Substitutions in a minibinder against a ferredoxin-type domain

The target is a 2Fe-2S ferredoxin-type domain-containing protein from Cytophagales, and the binder has 78 residues. All structures and outcomes here come from computation, not from experiment.

Target sequence: MPTLTVQNLPAASAVPVPAGTTLLAALQAAGHDWMHACGAKGRCTTCRLLVTSGLEALTPPTAAELRYRAAGRLLETERLTCQARLPEGHITGRVPVALQLPHVQYSAE

Starting binder: GDERLEIVKKIKKEFEKELTEKIDEVEKKIDNTDEIEDFVDKLGHEFLEGLQSGKNPEEVYEKGMKKAEKFVDEMISS

Predicted structure:
Amino acid sequence: MPTLTVQNLPAASAVPVPAGTTLLAALQAAGHDWMHACGAKGRCTTCRLLVTSGLEALTPPTAAELRYRAAGRLLETERLTCQARLPEGHITGRVPVALQLPHVQYSAE
Amino acid sequence: GDERLEIVKKIKKEFEKELTEKIDEVEKKIDNTDEIEDFVDKLGHEFLEGLQSGKNPEEVYEKGMKKAEKFVDEMISS
Repeated sequence: MPTLTVQNLPAASAVPVPAGTTLLAALQAAGHDWMHACGAKGRCTTCRLLVTSGLEALTPPTAAELRYRAAGRLLETERLTCQARLPEGHITGRVPVALQLPHVQYSAE
Repeated sequence: GDERLEIVKKIKKEFEKELTEKIDEVEKKIDNTDEIEDFVDKLGHEFLEGLQSGKNPEEVYEKGMKKAEKFVDEMISS
């Protein structure tokens, strides 16, 4: 079972990411409130995750992600959680400060 | 505390739902990916900044929806 750990959420629990699902769908299934202003269709970067380890285990960037990178709105170390899938392995990441929701508690570690 | 955070949570959900519906309408009629992506990304971040800065969530929502409605009108009614 592929997994994602979001390092700045409480409990830092590993979220199961079934190979056929997006990171966003897996985060939502685990009960995490995650920003996705555009309806999870790759039409914005509000769902982005900063990947701190395991970046190469994710599916390749989509055309939408490449357009946002070219526009300077997505870093090469960031992925859109509505676009990226994890076929196998484990990744770690962080919620960027700009995307943190006021009603969610985040941790430094 | 709790009352504002519950309003923020509700407003965030409603904003995501309504914006999605409006942009889906535009995409049915207009094949201009760059302009749609530019608008939606900027609006989504502006909305989030409003919530993070402690502004009134309902006012942040109304301001965002007015912008979204104008965008739909401009893209469809040209």

The binder meets the target with two helices, mostly against loops. The first runs from target P102 and H103, past M35 to G39, and on to K41 and R43. The second brings acidic side chains to target R67 and R73 and hydrophobic ones to M35, L99 and P102. Each variant is compared with the template, the best design so far. Substitutions always refer to the binder.

Before T33Q/F47G goes on the order sheet, does it hurt binding?

Prediction: No, it is essentially neutral, and the template stays. On the second helix, binder T33 grazes target R67, and glutamine only brushes R43 and R67. Glycine at 47 gives up the phenylalanine's packing on target M35. That contact may be dispensable, though the two substitutions could offset each other.

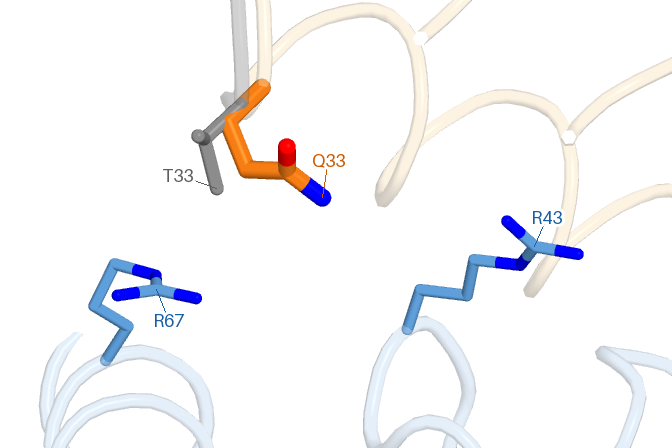
T33Q near target R43 and R67, with the old side chain gray, the new one orange and target residues blue. Here and below, any dashes link polar atoms that lie close in one sampled model; a bond that most other predictions lack is treated as absent in the text.

True or false: T20S would cost the binder some of its binding.

Prediction: False; it gains a great deal and becomes the template. On the first helix, threonine packs on target G39 and hydrogen-bonds to its backbone, whereas serine bonds to K41. Binder E16 adds contacts with target H36 and A37, and binder I23 reaches C38, although binder D24 and E27 lose contacts with R43. Dropping a methyl group may let the helix settle better against this loop.

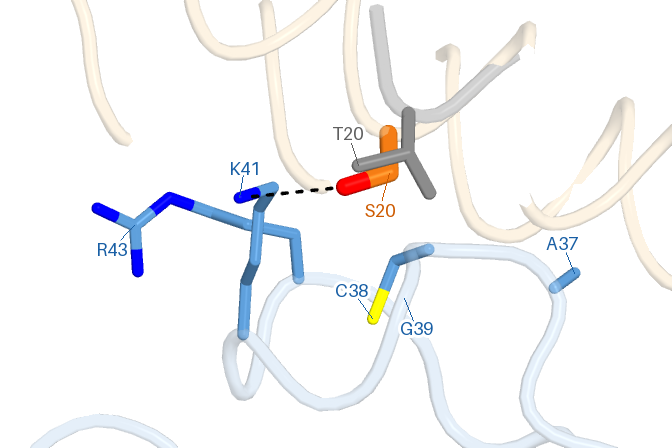
T20S with target A37, C38, G39, K41 and R43.

Verdict on I23M?

Prediction: Detrimental. One turn beyond S20, isoleucine packs on target C38, K41 and R43. Methionine keeps only R43, and binder S20 switches its hydrogen bonding from K41 to R43. The flexible, unbranched chain seems to fit this spot less well.

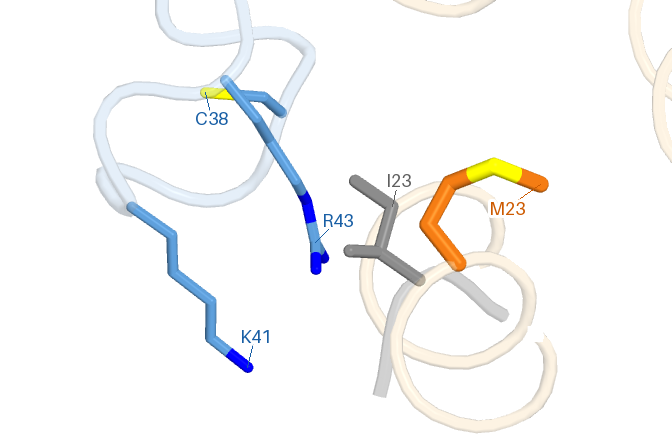
I23M with target C38, K41 and R43.

What does D24Q do to affinity for the target?

Prediction: Reduces it. Binder D24 forms a salt bridge with target K41, which neutral glutamine hardly reaches. Binder S20 and I23 also lose hold of K41, suggesting that the charge positions the lysine for its neighbors.

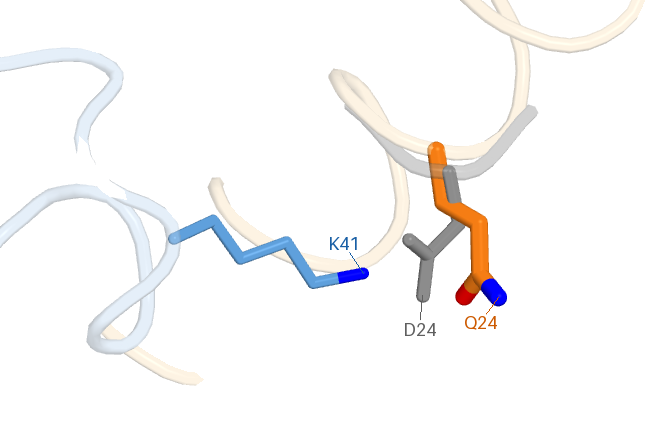
D24Q beside target K41.

How does I23L/F47Y stack up against the template on binding?

Prediction: Far behind it. Leucine keeps target C38 and K41 but loses R43, while tyrosine packs on M35 as phenylalanine does. Elsewhere, binder L19 comes off target A37 and binder L51 off P102. Neither substitution can be blamed alone.

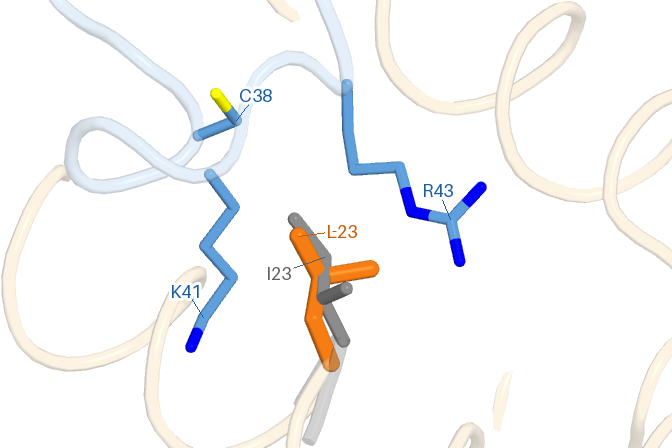
I23L with target C38, K41 and R43.

Would ordering S53Q mean giving up any binding?

Prediction: No, it is about neutral and is not kept. Neither serine nor glutamine at this second-helix position makes steady contact with the target.

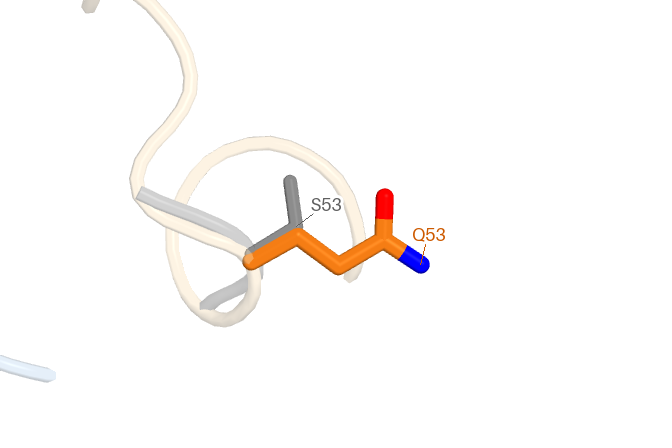
S53Q, with no target residue close enough to draw.

True or false: K12W would weaken binding.

Prediction: True, binding is lost. On the first helix, lysine packs on target D33, M35 and L101, forms a salt bridge with D33 and hydrogen-bonds to the W34 backbone. Tryptophan extends the packing to W34 and H103 but makes neither polar bond, which apparently matters more.

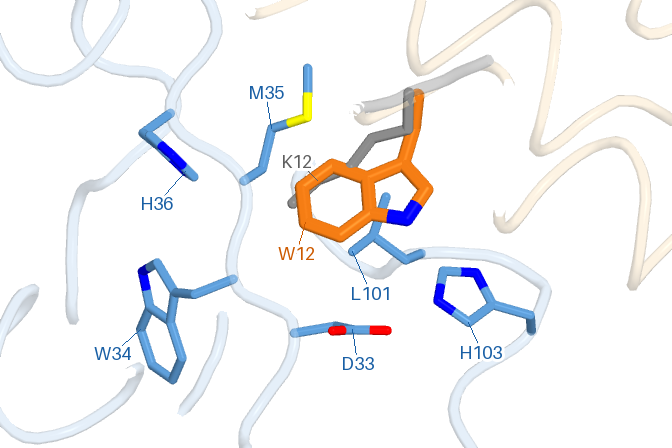
K12W with target D33, W34, M35, H36, L101 and H103.

Verdict on E6R/E18D?

Prediction: Beneficial, and this variant becomes the template. Neither first-helix position touches the target steadily, before or after. Binder E37 gains a salt bridge with target R43, but that also appears in weaker variants. The contacts do not explain the gain, and neither substitution can claim it alone.

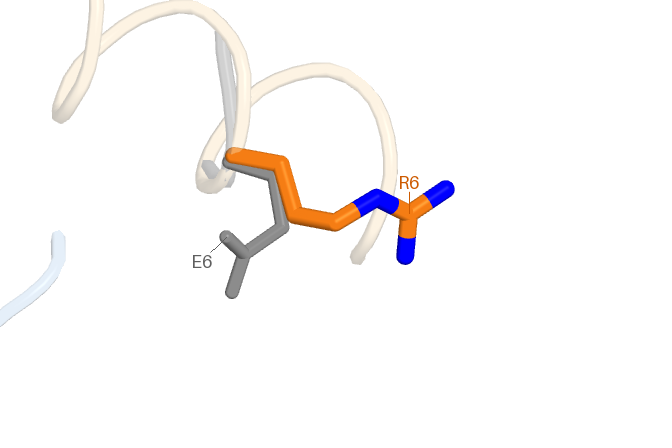
E6R, with no target residue close enough to draw.

What does E37D do to affinity?

Prediction: Leaves it about the same, so the template keeps glutamate. On the second helix, E37 forms salt bridges with target R43 and R67, packs on R43 and Y68, and hydrogen-bonds to Y68 through its backbone. The shorter aspartate retains all but the R43 packing, which binder I36 picks up.

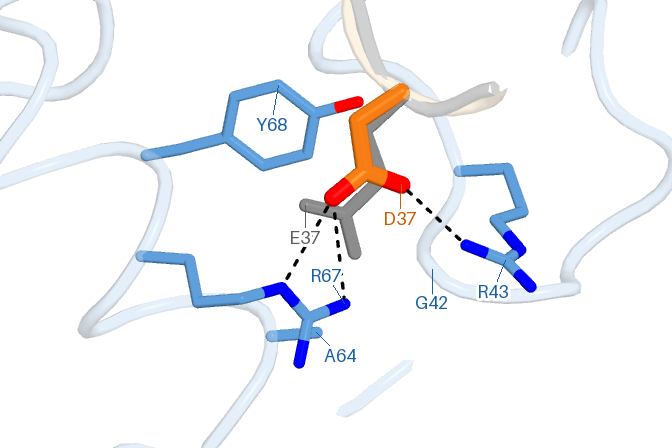
E37D with target R43, A64, R67 and Y68.

How does D38R compare with the template on binding?

Prediction: Roughly level, and it is not kept. Reversing the charge removes binder D38's salt bridge with target R73. Binder K42 also stops crowding R73, and relief of that like-charge pairing may offset the loss.

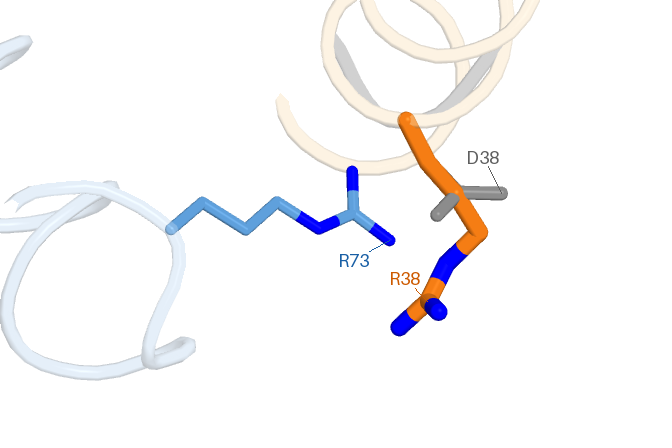
D38R beside target R73.

Before L19R goes on the order sheet, does it hurt binding?

Prediction: Yes, binding suffers badly. On the first helix, leucine packs on target A37, which arginine merely skims. Binder E16 also loses A37, and binder I23 loses C38 and K41. A long, charged side chain appears to unsettle this small nonpolar contact and its surroundings.

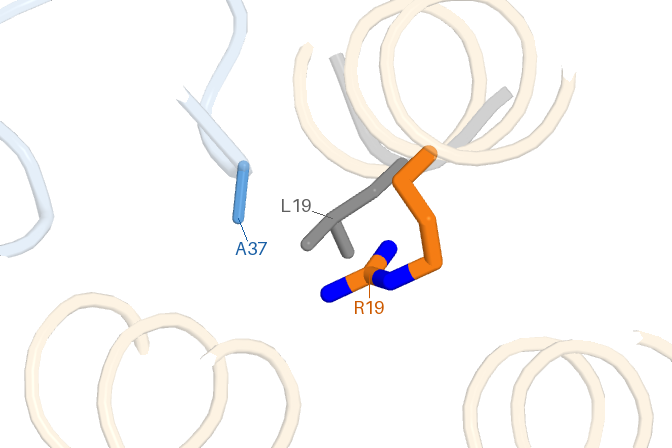
L19R beside target A37.

True or false: E37L would cost some binding.

Prediction: True. Leucine packs on target R43, R67 and Y68 and keeps the backbone hydrogen bond, but cannot form salt bridges with the arginines. Binder I23 also slips off target C38 and K41. Since aspartate is tolerated, negative charge seems more important here than length.

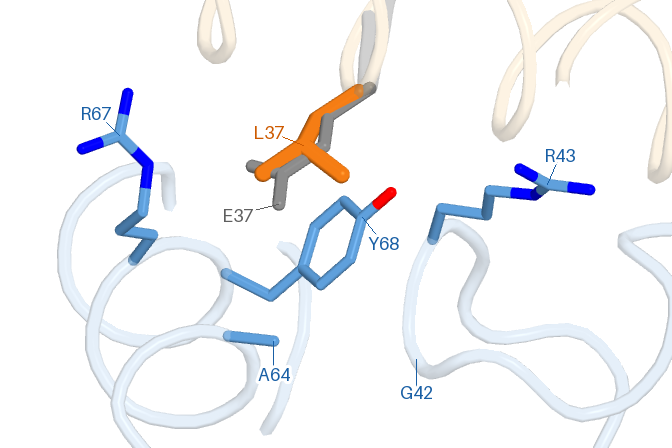
E37L with target R43, A64, R67 and Y68.

Verdict on K12W, now in the template carrying E6R/E18D?

Prediction: Detrimental. Tryptophan again trades the bonds to target D33 and W34 for broader packing. Binder K9 takes up a salt bridge with D33, apparently without making up the difference, while binder L5 loses target P102 and binder F47 loses M35.

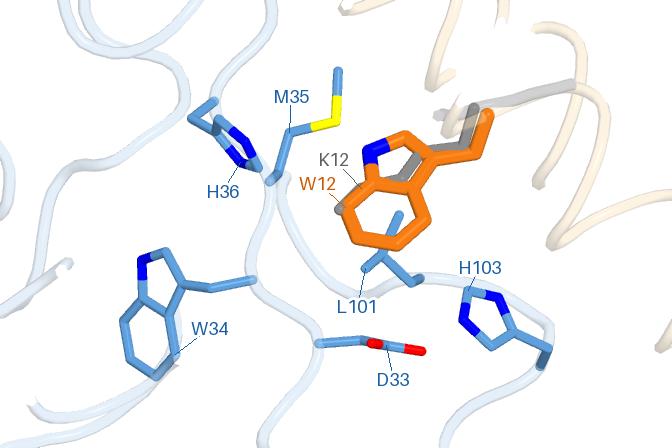
K12W with target D33, W34, M35, H36, L101 and H103.

What does I23E do to affinity?

Prediction: Reduces it sharply. Glutamate keeps the packing on target C38 and replaces that on K41 and R43 with salt bridges, which looks attractive. However, binder E37 loses its bridge to R43 and its packing on Y68, and binder E16 loses A37. The new acid may compete for R43 where a hydrophobic side chain fits better.

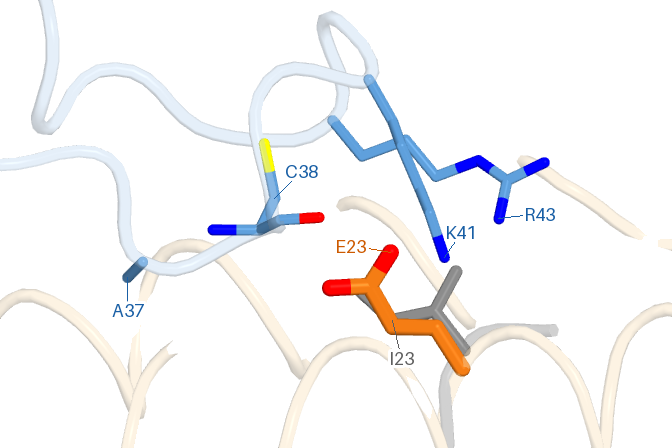
I23E with target A37, C38, K41 and R43.

How does L19F stack up against the template on binding?

Prediction: Behind it. Leucine's packing on target A37 gives way to glancing contact with A37 and C38. Phenylalanine is hydrophobic too, so taken with the arginine result, this suggests that size and shape count here.

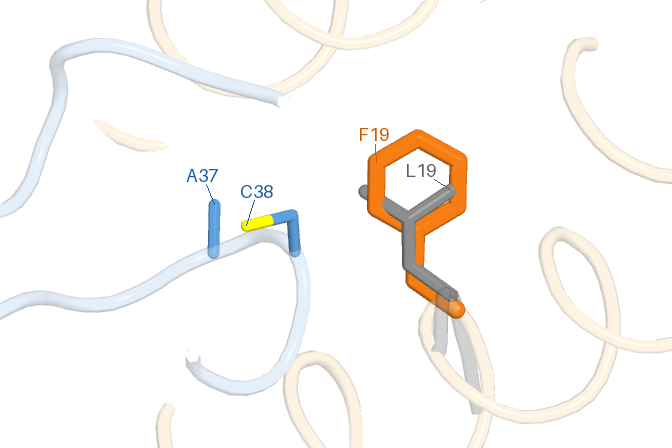
L19F with target A37 and C38.

Would ordering V40S mean giving up any binding?

Prediction: No, it actually helps, and the variant becomes the template. On the second helix, valine packs on target C38 and R43. Serine keeps only R43, while binder E37 gains packing on R67. A smaller, polar residue may suit this charged neighborhood, though the contacts do not settle the reason.

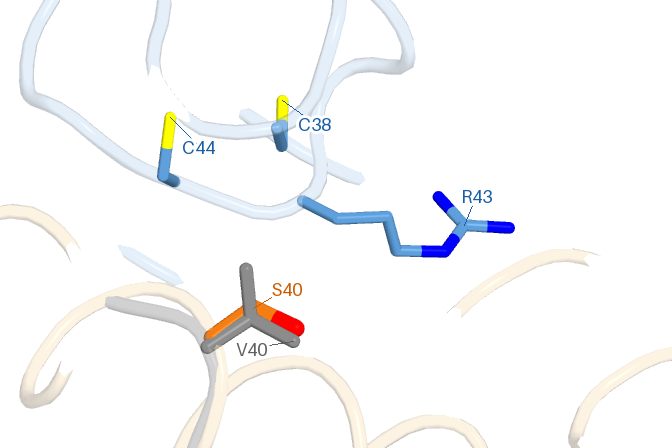
V40S with target C38, R43 and C44.

The best design overall carries E6R/E18D/T20S/V40S. It is predicted to bind far better than the starting design, and its modelled interface is confident.

Final binder: GDERLRIVKKIKKEFEKDLSEKIDEVEKKIDNTDEIEDFSDKLGHEFLEGLQSGKNPEEVYEKGMKKAEKFVDEMISS

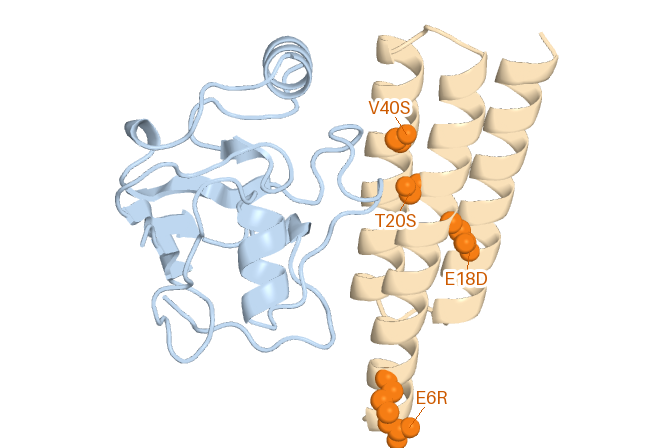
The final complex, with the target pale blue, the binder pale orange and side chains that differ from the start as orange spheres.

The predictions favor a close fit to the target loop from D33 to R43. On the binder's first helix, that means lysine at 12 for target D33 and W34, leucine at 19 for A37, serine at 20 and aspartate at 24 for K41, and isoleucine at 23 across C38, K41 and R43. On the second helix, they favor either acid at 37 for target R43 and R67, and serine over valine at 40. Binder E16, D41, H45, L48 and Q52 also carry modelled contacts but are untested, while positions 38 and 53 tolerate the substitutions tried.

The predictions argue against tryptophan at 12, arginine or phenylalanine at 19, methionine or glutamate at 23, the I23L/F47Y pair, and removing the charge at 24 or 37. Extra packing or a new salt bridge is a poor trade when it displaces the interactions already holding this loop.